How does a nanobody hold on to a surface where greasy and charged side chains lie close together? That is the problem posed by this site on a bacterial RNase H type-1 domain-containing protein. It spans helices, loops and a strand, and a binder must cover nonpolar groups without leaving polar ones cut off from both water and a partner. All structures and outcomes here are computed predictions, with no binding measured.

Target sequence: MSKVLIYTDGGARNNPGPAGAGVIAYEGQRKLFEIKKFLGERTNNAAEYEAVILALTEAKRRGYASREIEVRMDSELIQRQLTDEYQIKEETLWPKYMKVHNLLVAHFPHVRFIHVPREENREADKLVNEAIDEGE

Starting nanobody: EVQLVESGGGVVQPGGSLRLSCAASGSLFRRSQMYWYRQAAGIERELIATIYRSGITIYVDSVKGRFTISRDNSENTMYLQMNSLRAEDTGLYYCAALDVVDRTVTTYWGQGTLVTVSS

The two are predicted to dock like this:
């Protein structure tokens, strides 16, 4: 059974500032879903976490939770925080970190978090920008 | 093979205190992030606290200020001191170790210890 590949991105203009989340998921070449969501005022890092939460929440809703899943992101910091390789010093991120782990524990036995180069995350980045532009 | 064992659960009145312990195998304890989760009836397990090997702690808002997580690395044991207990704290309390192998998160669980807060 093919892996589900989920690309996530989050970002804010002016950090903090108007922020968006972008998510796009594939099985092979088939697009499973995409999300763009205006988040309001956020930091870049908060937006990155919110994109992961949206991705896992939607994957669960669609019945992909038990699949082999790769969550791909261009933030090495967030990837390493989610795998507990880096400590999270910014306390405002703790609720988002805990929410991801609650989802993993409850529903997602086979998730990997992968850091990818920014150029490999362009589709998710486009959705972030669209979300911000549309939410204004 | 069981690698995590919780203890210290029981029945306590509102406002009371309990101390939970989680004994772990040494190799798992040293290499894994350690967590306390709880599960109330009809609710999914929720993360309530974690502690890094450095001693830095993270808490969910609902227990912050009332619960204290700690670890004793020489005894491979993690603790949860629970003060000012409320009825909504009733549930099964699990210790967990999250290990990352090949960027895959694997969770090891204890059997749970029951905490009942009742008047």
């Amino acid at each position: 059974m093919s892996k589900v590949l989920i690309y996530t991105d989050g970002g804010a203009r002016n950090n903090p500032g108007p922020a968006g989340a972008g998510v796009i998921a594939y099985e092979g070449q088939r697009k499973l879903f995409e999300i763009k969501k205006f988040l309001g005022e956020r930091t870049n890092n908060a937006a990155e976490y919110e994109a992961v939460i949206l991705a896992l929440t939607e994957a669960k809703r669609r019945g992909y939770a038990s699949r082999e899943i790769e969550v791909r992101m261009d933030s090495e910091l967030i990837q390493r925080q989610l795998t507990d390789e880096y400590q999270i010093k910014e306390e405002t991120l703790w609720p988002k970190y805990m929410k991801v782990h609650n989802l993993l524990v409850a529903h997602f036995p086979h998730v990997r978090f992968i850091h990818v180069p920014r150029e490999e995350n362009r589709e998710a980045d486009k959705l972030v920008n669209e979300a911000i532009d549309e939410g204004e | 093979e069981v690698q995590l064992v919780e203890s210290g659960g029981g029945v306590v009145q509102p406002g009371g205190s309990l101390r939970l312990s989680c004994a772990a195998s040494g190799s798992l304890f040293r290499r894994s992030q350690m967590y306390w989760y709880r599960q109330a009836a009809g609710i999914e397990r929720e993360l309530i606290a974690t502690i890094y090997r450095s001693g830095i702690t993270i808490y969910v808002d609902s227990v912050k200020g009332r619960f204290t997580i700690s670890r004793d690395n020489s005894e491979n044991t993690m603790y949860l001191q629970m003060n000012s207990l409320r009825a909504e704290d009733t549930g099964l309390y699990y210790c967990a170790a999250l290990d990352v192998v090949d960027r895959t998160v694997t969770t090891y669980w204890g059997q749970g210890t029951l905490v009942t807060v009742s008047s």

Residues are numbered sequentially along each chain, not by an antibody scheme. Each candidate is one mutation away from the current lead, the best design so far.

## Candidate 1: Gln33Gly

Gln33, in the binder's CDR1 loop, rests against target Asp84. What is the verdict on Gln33Gly?

Prediction: Neutral. Glycine hardly reaches Asp84, which suggests that the glutamine's contact contributes little. The starting design remains the lead.

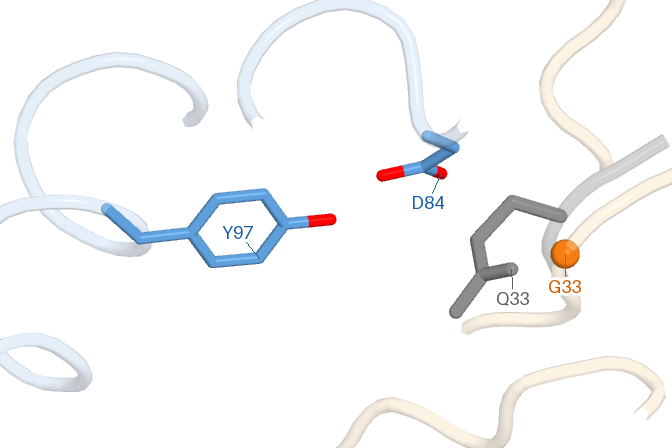
Gln33Gly, with the old side chain in gray, the new residue in orange, and target Asp84 and Tyr97 in blue. Throughout, dashed lines are the polar contacts of just the one model drawn; the text counts only contacts that most of the models share.

## Candidate 2: Ile56Gly

Ile56, in CDR2, lies against Gln87 in a target loop. Would the Ile56Gly variant bind better or worse than the current lead?

Prediction: Far better, and it becomes the lead. Gly56 only grazes Gln87. Elsewhere, binder Tyr35 and Leu47 now meet target His101, while Tyr35 loses its hydrogen bond to target Tyr97. The stiff, greasy isoleucine may suit this polar spot poorly, so that removing it lets the binder settle differently.

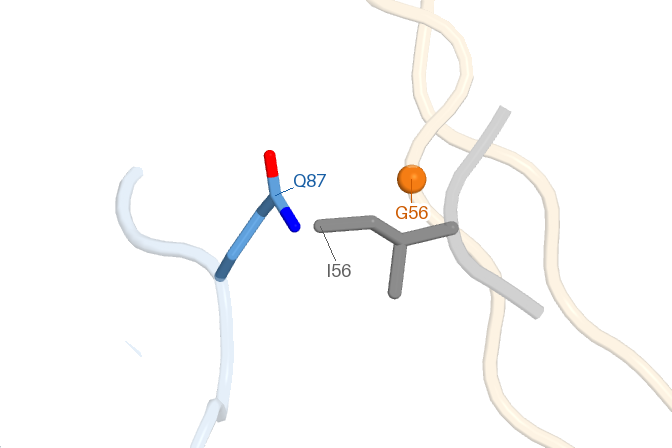
Ile56Gly beside target Gln87.

## Candidate 3: Gly56His

Gly56His puts a polar ring where the binder's glycine just brushes target Gln87. Is binding preserved?

Prediction: Yes, essentially preserved, and the lead keeps glycine. His56 leans on Gln87, binder Leu47 loses touch with target His101, and binder Arg103 comes near the like-charged target Arg112. Since histidine fits, size alone is unlikely to be isoleucine's drawback.

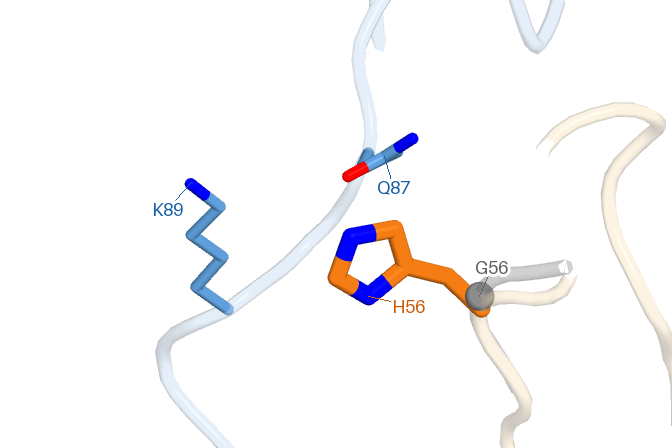
Gly56His with target Gln87 and Lys89.

## Candidate 4: Ile58Leu

Ile58, in CDR2, nestles among target Ile88, Trp94, Tyr97 and Met98. Does Ile58Leu make this a weaker binder?

Prediction: Yes, far weaker, so isoleucine stays. Of that hydrophobic cluster, leucine holds only Trp94, and hydrogen bonds gained elsewhere do not compensate. Leucine has the same atoms but branches one carbon farther from the backbone, so the likely problem is shape.

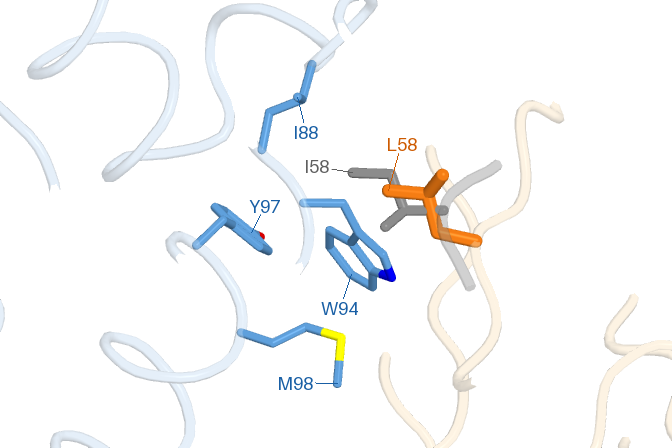
Ile58Leu among target Ile88, Trp94, Tyr97 and Met98.

## Candidate 5: Val105Leu

The binder's Val105, in CDR3, makes only glancing contact with target Pro109 and Val111. Would Val105Leu bind any differently from the current lead?

Prediction: Yes, more strongly, and the mutation is carried forward. Leu105 reaches Phe113 on the target strand. Its extra length probably buries nonpolar surface that valine leaves uncovered.

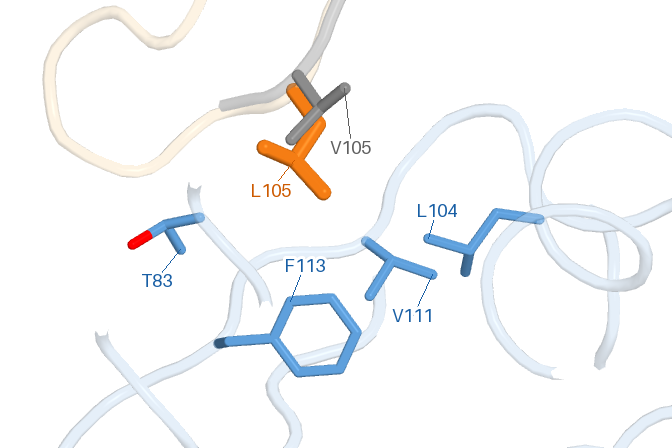
Val105Leu with target Thr83, Leu104, Val111 and Phe113.

## Candidate 6: Arg103Gly

Arg103, in CDR3, lies against target Ile114. Does Arg103Gly improve complementarity at the interface?

Prediction: Yes, binding improves, and this is the new lead. Gly103 forms a hydrogen bond with target Phe113, backbone to backbone. Glycine's flexibility may let the loop approach the strand, and removing a positive charge near target Arg112 could also help.

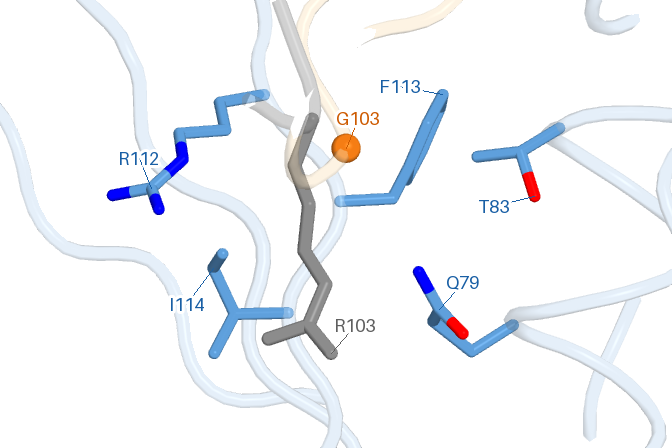
Arg103Gly with target Arg112, Phe113 and Ile114.

## Candidate 7: Tyr52Leu

Tyr52, in CDR2, sits against target Asp84 and Gln87. What is the verdict on Tyr52Leu?

Prediction: Strongly detrimental, so tyrosine is retained. Leucine touches the same residues, but hydrogen bonds vanish elsewhere, from binder Glu44 to target His107 and from binder Gly103 to target Phe113. The flat ring may help set the angle of the whole binder.

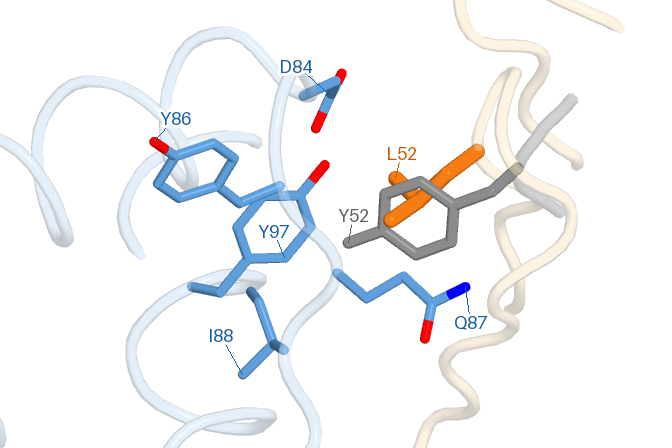
Tyr52Leu with target Asp84, Tyr86, Gln87, Ile88 and Tyr97.

## Candidate 8: Thr107Tyr

Thr107, in CDR3, has no consistent contact with the target. Would the Thr107Tyr variant bind better or worse than the current lead?

Prediction: Better, and it takes over as lead. Tyr107 hydrogen-bonds to target His101 and covers target Leu104 and Val105, while binder Leu105 gains a backbone hydrogen bond with target Val111. The large ring probably bridges a gap to the helix that threonine cannot span.

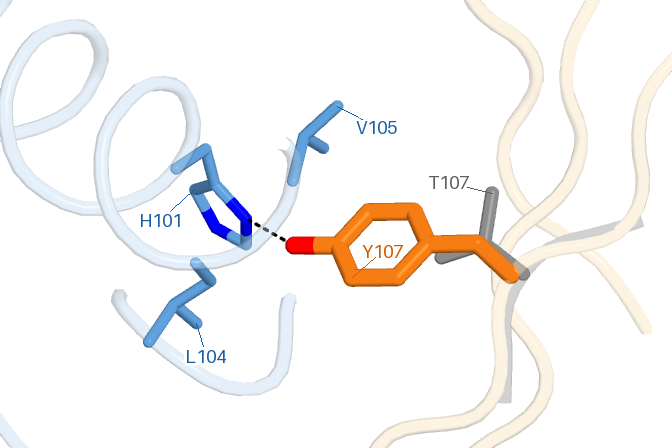
Thr107Tyr facing target His101, Leu104 and Val105.

## Candidate 9: Tyr107Phe

Binder Tyr107 touches target Leu104 and Val105 and hydrogen-bonds to His101. Is binding preserved when Tyr107Phe removes its hydroxyl?

Prediction: Yes, essentially preserved, and the lead keeps tyrosine. Phenylalanine lies against target His101 and Val105, and binder Tyr35, Tyr37 and Leu47 pick up contacts with that histidine. The ring appears to matter more than the hydroxyl, though those added contacts may mask a loss.

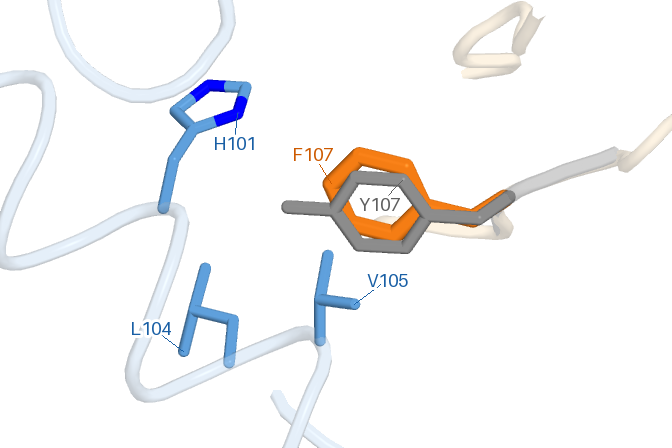
Tyr107Phe with target His101, Leu104 and Val105.

## Candidate 10: Thr104Ile

Thr104, in CDR3, skims target Val111 and Arg112. Does Thr104Ile weaken the binder?

Prediction: No, binding is about the same, and the lead stands. Isoleucine makes fuller contact with Arg112, but touching a flexible, charged side chain probably offers little hydrophobic reward.

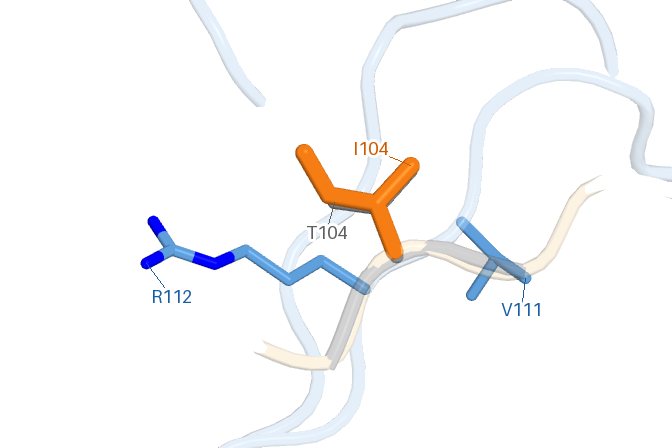
Thr104Ile beside target Val111 and Arg112.

## Candidate 11: Asp102Trp

Asp102, in CDR3, forms a salt bridge with target Arg112 and also hydrogen-bonds to it through the backbone. Would Asp102Trp bind any differently?

Prediction: No, essentially no differently, so aspartate stays. The salt bridge goes while the backbone hydrogen bond survives. The charge pair may barely repay the cost of shedding water, as is common at protein surfaces.

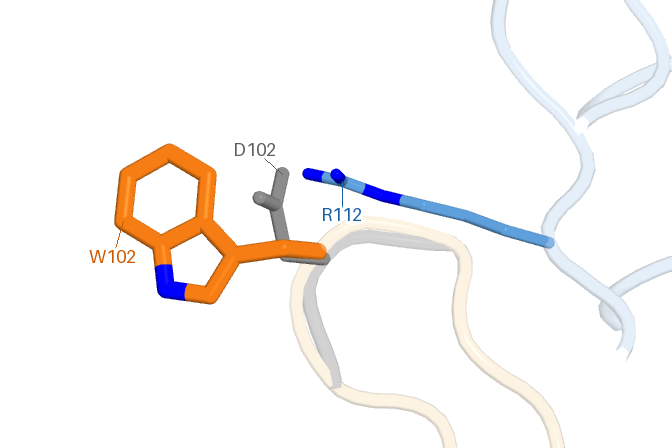
Asp102Trp beside target Arg112.

## Candidate 12: Asp102Ile

Asp102Ile replaces the same binder aspartate, the partner of target Arg112, with a branched hydrocarbon. Does it improve complementarity?

Prediction: No, binding is essentially unchanged, and the lead stands. Again the backbone hydrogen bond persists without the salt bridge, though binder Tyr107 slips off target Leu104. With such different side chains tolerated, this position seems to work mainly through its backbone.

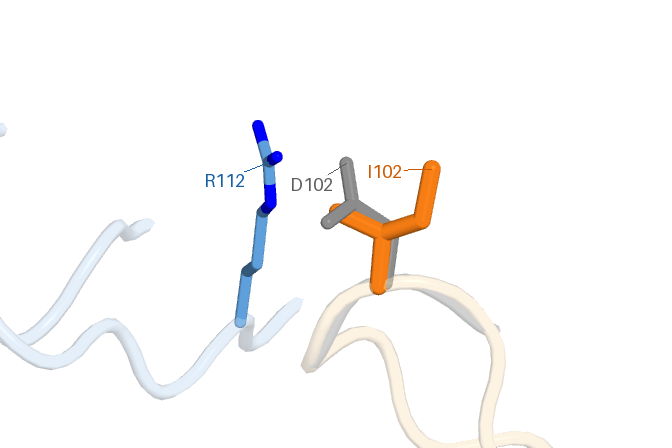
Asp102Ile beside target Arg112.

## Candidate 13: Thr57Val

Thr57, in CDR2, has only faint contact with target Trp94. What is the verdict on Thr57Val, which trades a hydroxyl for a methyl?

Prediction: Neutral, and it is not carried forward. Valine is just as peripheral, so the target probably senses little of the change in polarity.

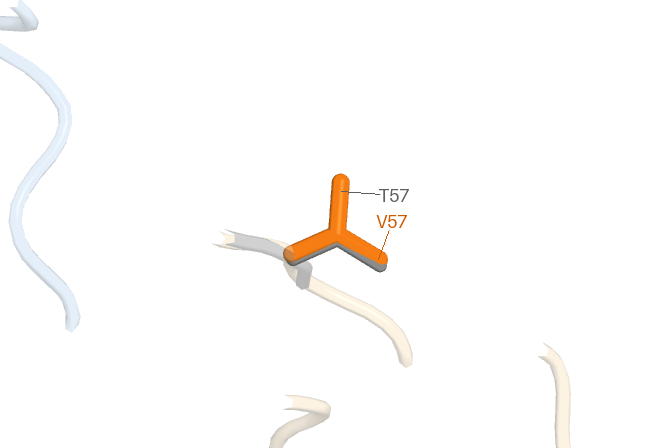
Thr57Val, with no target residue near enough to be drawn.

## Candidate 14: Tyr59Ala

Tyr59, in CDR2, sits at the fringe of target Trp94 and Met98. Would the Tyr59Ala variant bind better or worse than the current lead?

Prediction: Neither; about the same, and the lead is unchanged. Alanine remains marginal. Binder Tyr52 gains a hydrogen bond to the backbone of target Ile88, while binder Thr50 loses its bond to target Tyr97. An aromatic ring presumably adds little when it covers so little of the target.

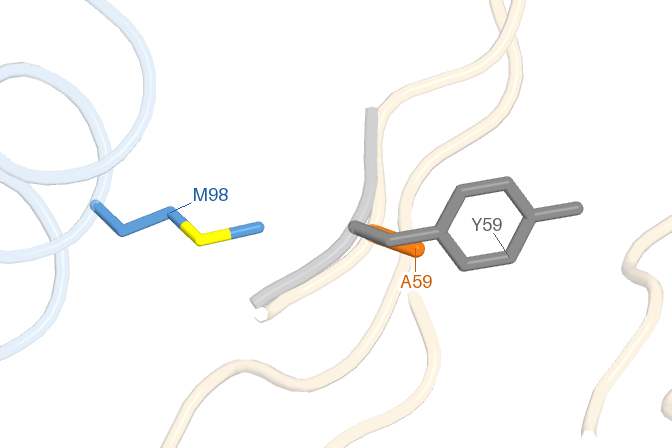
Tyr59Ala near target Met98.

## Candidate 15: Ser54Asp

In the current lead, Ser54 of CDR2 scarcely reaches target Gln87. Is binding preserved in the Ser54Asp variant?

Prediction: Yes, essentially preserved, and serine stays. Aspartate hydrogen-bonds to Gln87, but this may simply replace bonds that both groups would otherwise make with water.

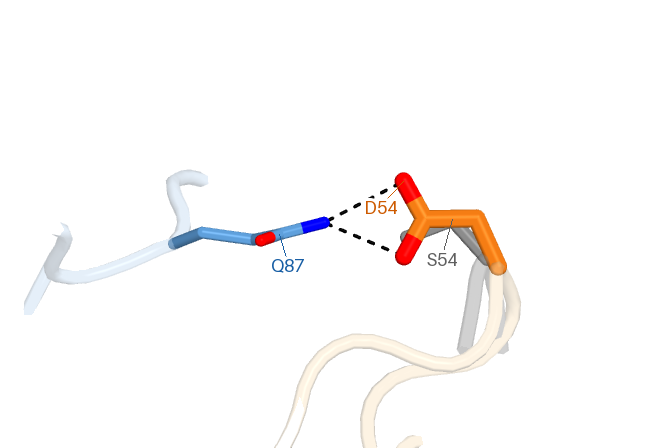
Ser54Asp beside target Gln87.

## Candidate 16: Ile58Val

Ile58Val trims a carbon from the binder side chain lodged among target Ile88, Trp94, Tyr97 and Met98. Does it make a weaker binder?

Prediction: No, binding is about the same, and the lead keeps isoleucine. Valine holds all but Ile88, whose backbone gains a hydrogen bond from binder Tyr52. Unlike leucine, valine shares isoleucine's branch at the beta carbon, supporting the idea that this patch selects for shape.

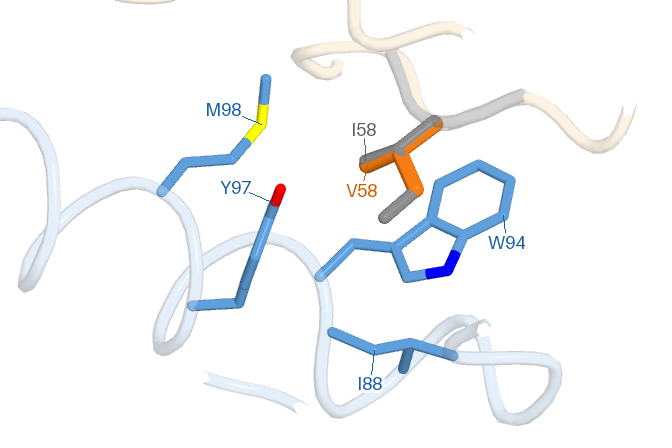
Ile58Val among target Ile88, Trp94, Tyr97 and Met98.

## Candidate 17: Tyr107Gln

Binder Tyr107 spans target His101, Leu104 and Val105. Would Tyr107Gln, which can still form hydrogen bonds but has no ring, bind any differently?

Prediction: Yes, more weakly, so tyrosine stays. Glutamine makes no bond to His101 and only brushes target Leu104 and Val105. Binder Leu105 also loses its backbone bond to target Val111, and contacts gained elsewhere do not make up the difference. This stretch of helix seems to favor a broad aromatic face.

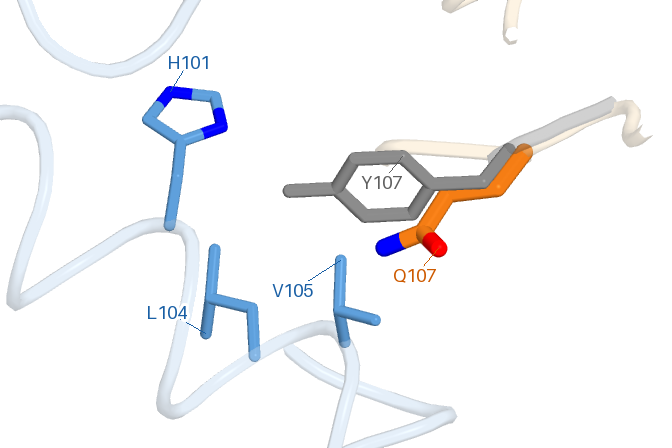
Tyr107Gln with target His101, Leu104 and Val105.

## Candidate 18: Gly56Ser

Binder Gly56 makes minimal contact with target Gln87. Does Gly56Ser improve complementarity?

Prediction: No, binding is essentially unchanged, and glycine stays. Serine touches Gln87 and hydrogen-bonds to it, with no clear benefit. Glycine, histidine and serine all fare alike, so the earlier gain here probably comes from being rid of isoleucine.

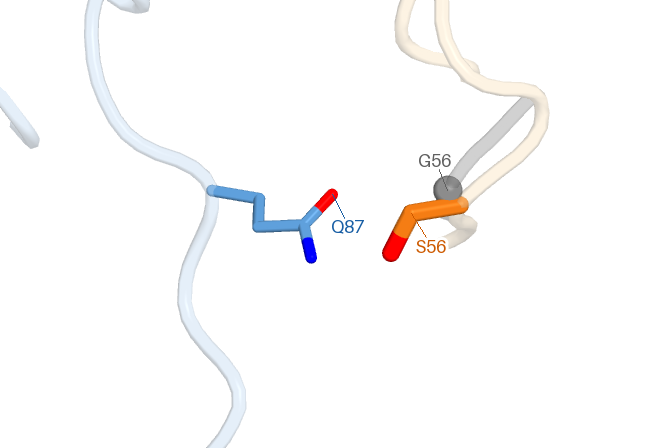
Gly56Ser beside target Gln87.

## What the target wants

The best design overall is candidate 8, which carries Ile56Gly, Arg103Gly, Val105Leu and Thr107Tyr. It is predicted to bind far better than the start, and its interface is modelled with confidence.

Final nanobody: EVQLVESGGGVVQPGGSLRLSCAASGSLFRRSQMYWYRQAAGIERELIATIYRSGGTIYVDSVKGRFTISRDNSENTMYLQMNSLRAEDTGLYYCAALDVVDGTLTYYWGQGTLVTVSS

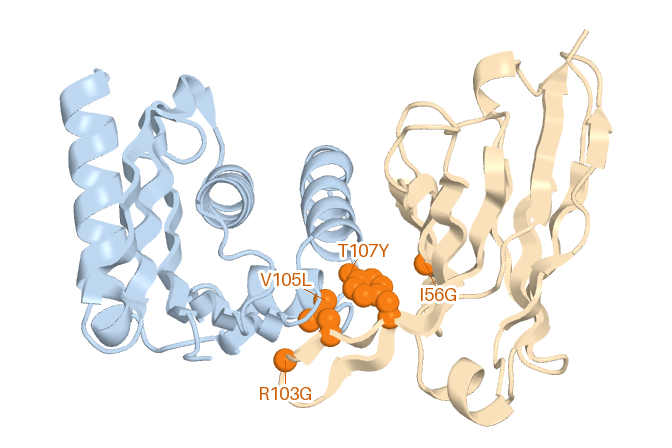
The final complex, with the target in pale blue, the binder in pale orange and the side chains that differ from the start as orange spheres.

The predictions favor well-fitted nonpolar contacts. On the binder, that means a beta-branched isoleucine or valine at position 58 for the target's patch around Trp94, tyrosine or phenylalanine at 107 for the helix around target His101, and leucine at 105 to reach target Phe113. They also favor tyrosine at binder position 52, against target Asp84 and Gln87, and glycine at 103, where CDR3 meets the target strand backbone to backbone. Binder framework residues, including Tyr37, Glu44, Leu47 and Lys64, contact the target helices too, but their importance is untested.

The modelled choices to avoid in the binder are leucine at 52 or 58, isoleucine at 56, arginine at 103, and threonine or glutamine at 107. Positions 33, 54, 57, 59, 102 and 104 tolerate the mutations tried. Across these candidates, the predictions reward side-chain shape and backbone pairing more than an extra side-chain hydrogen bond or salt bridge.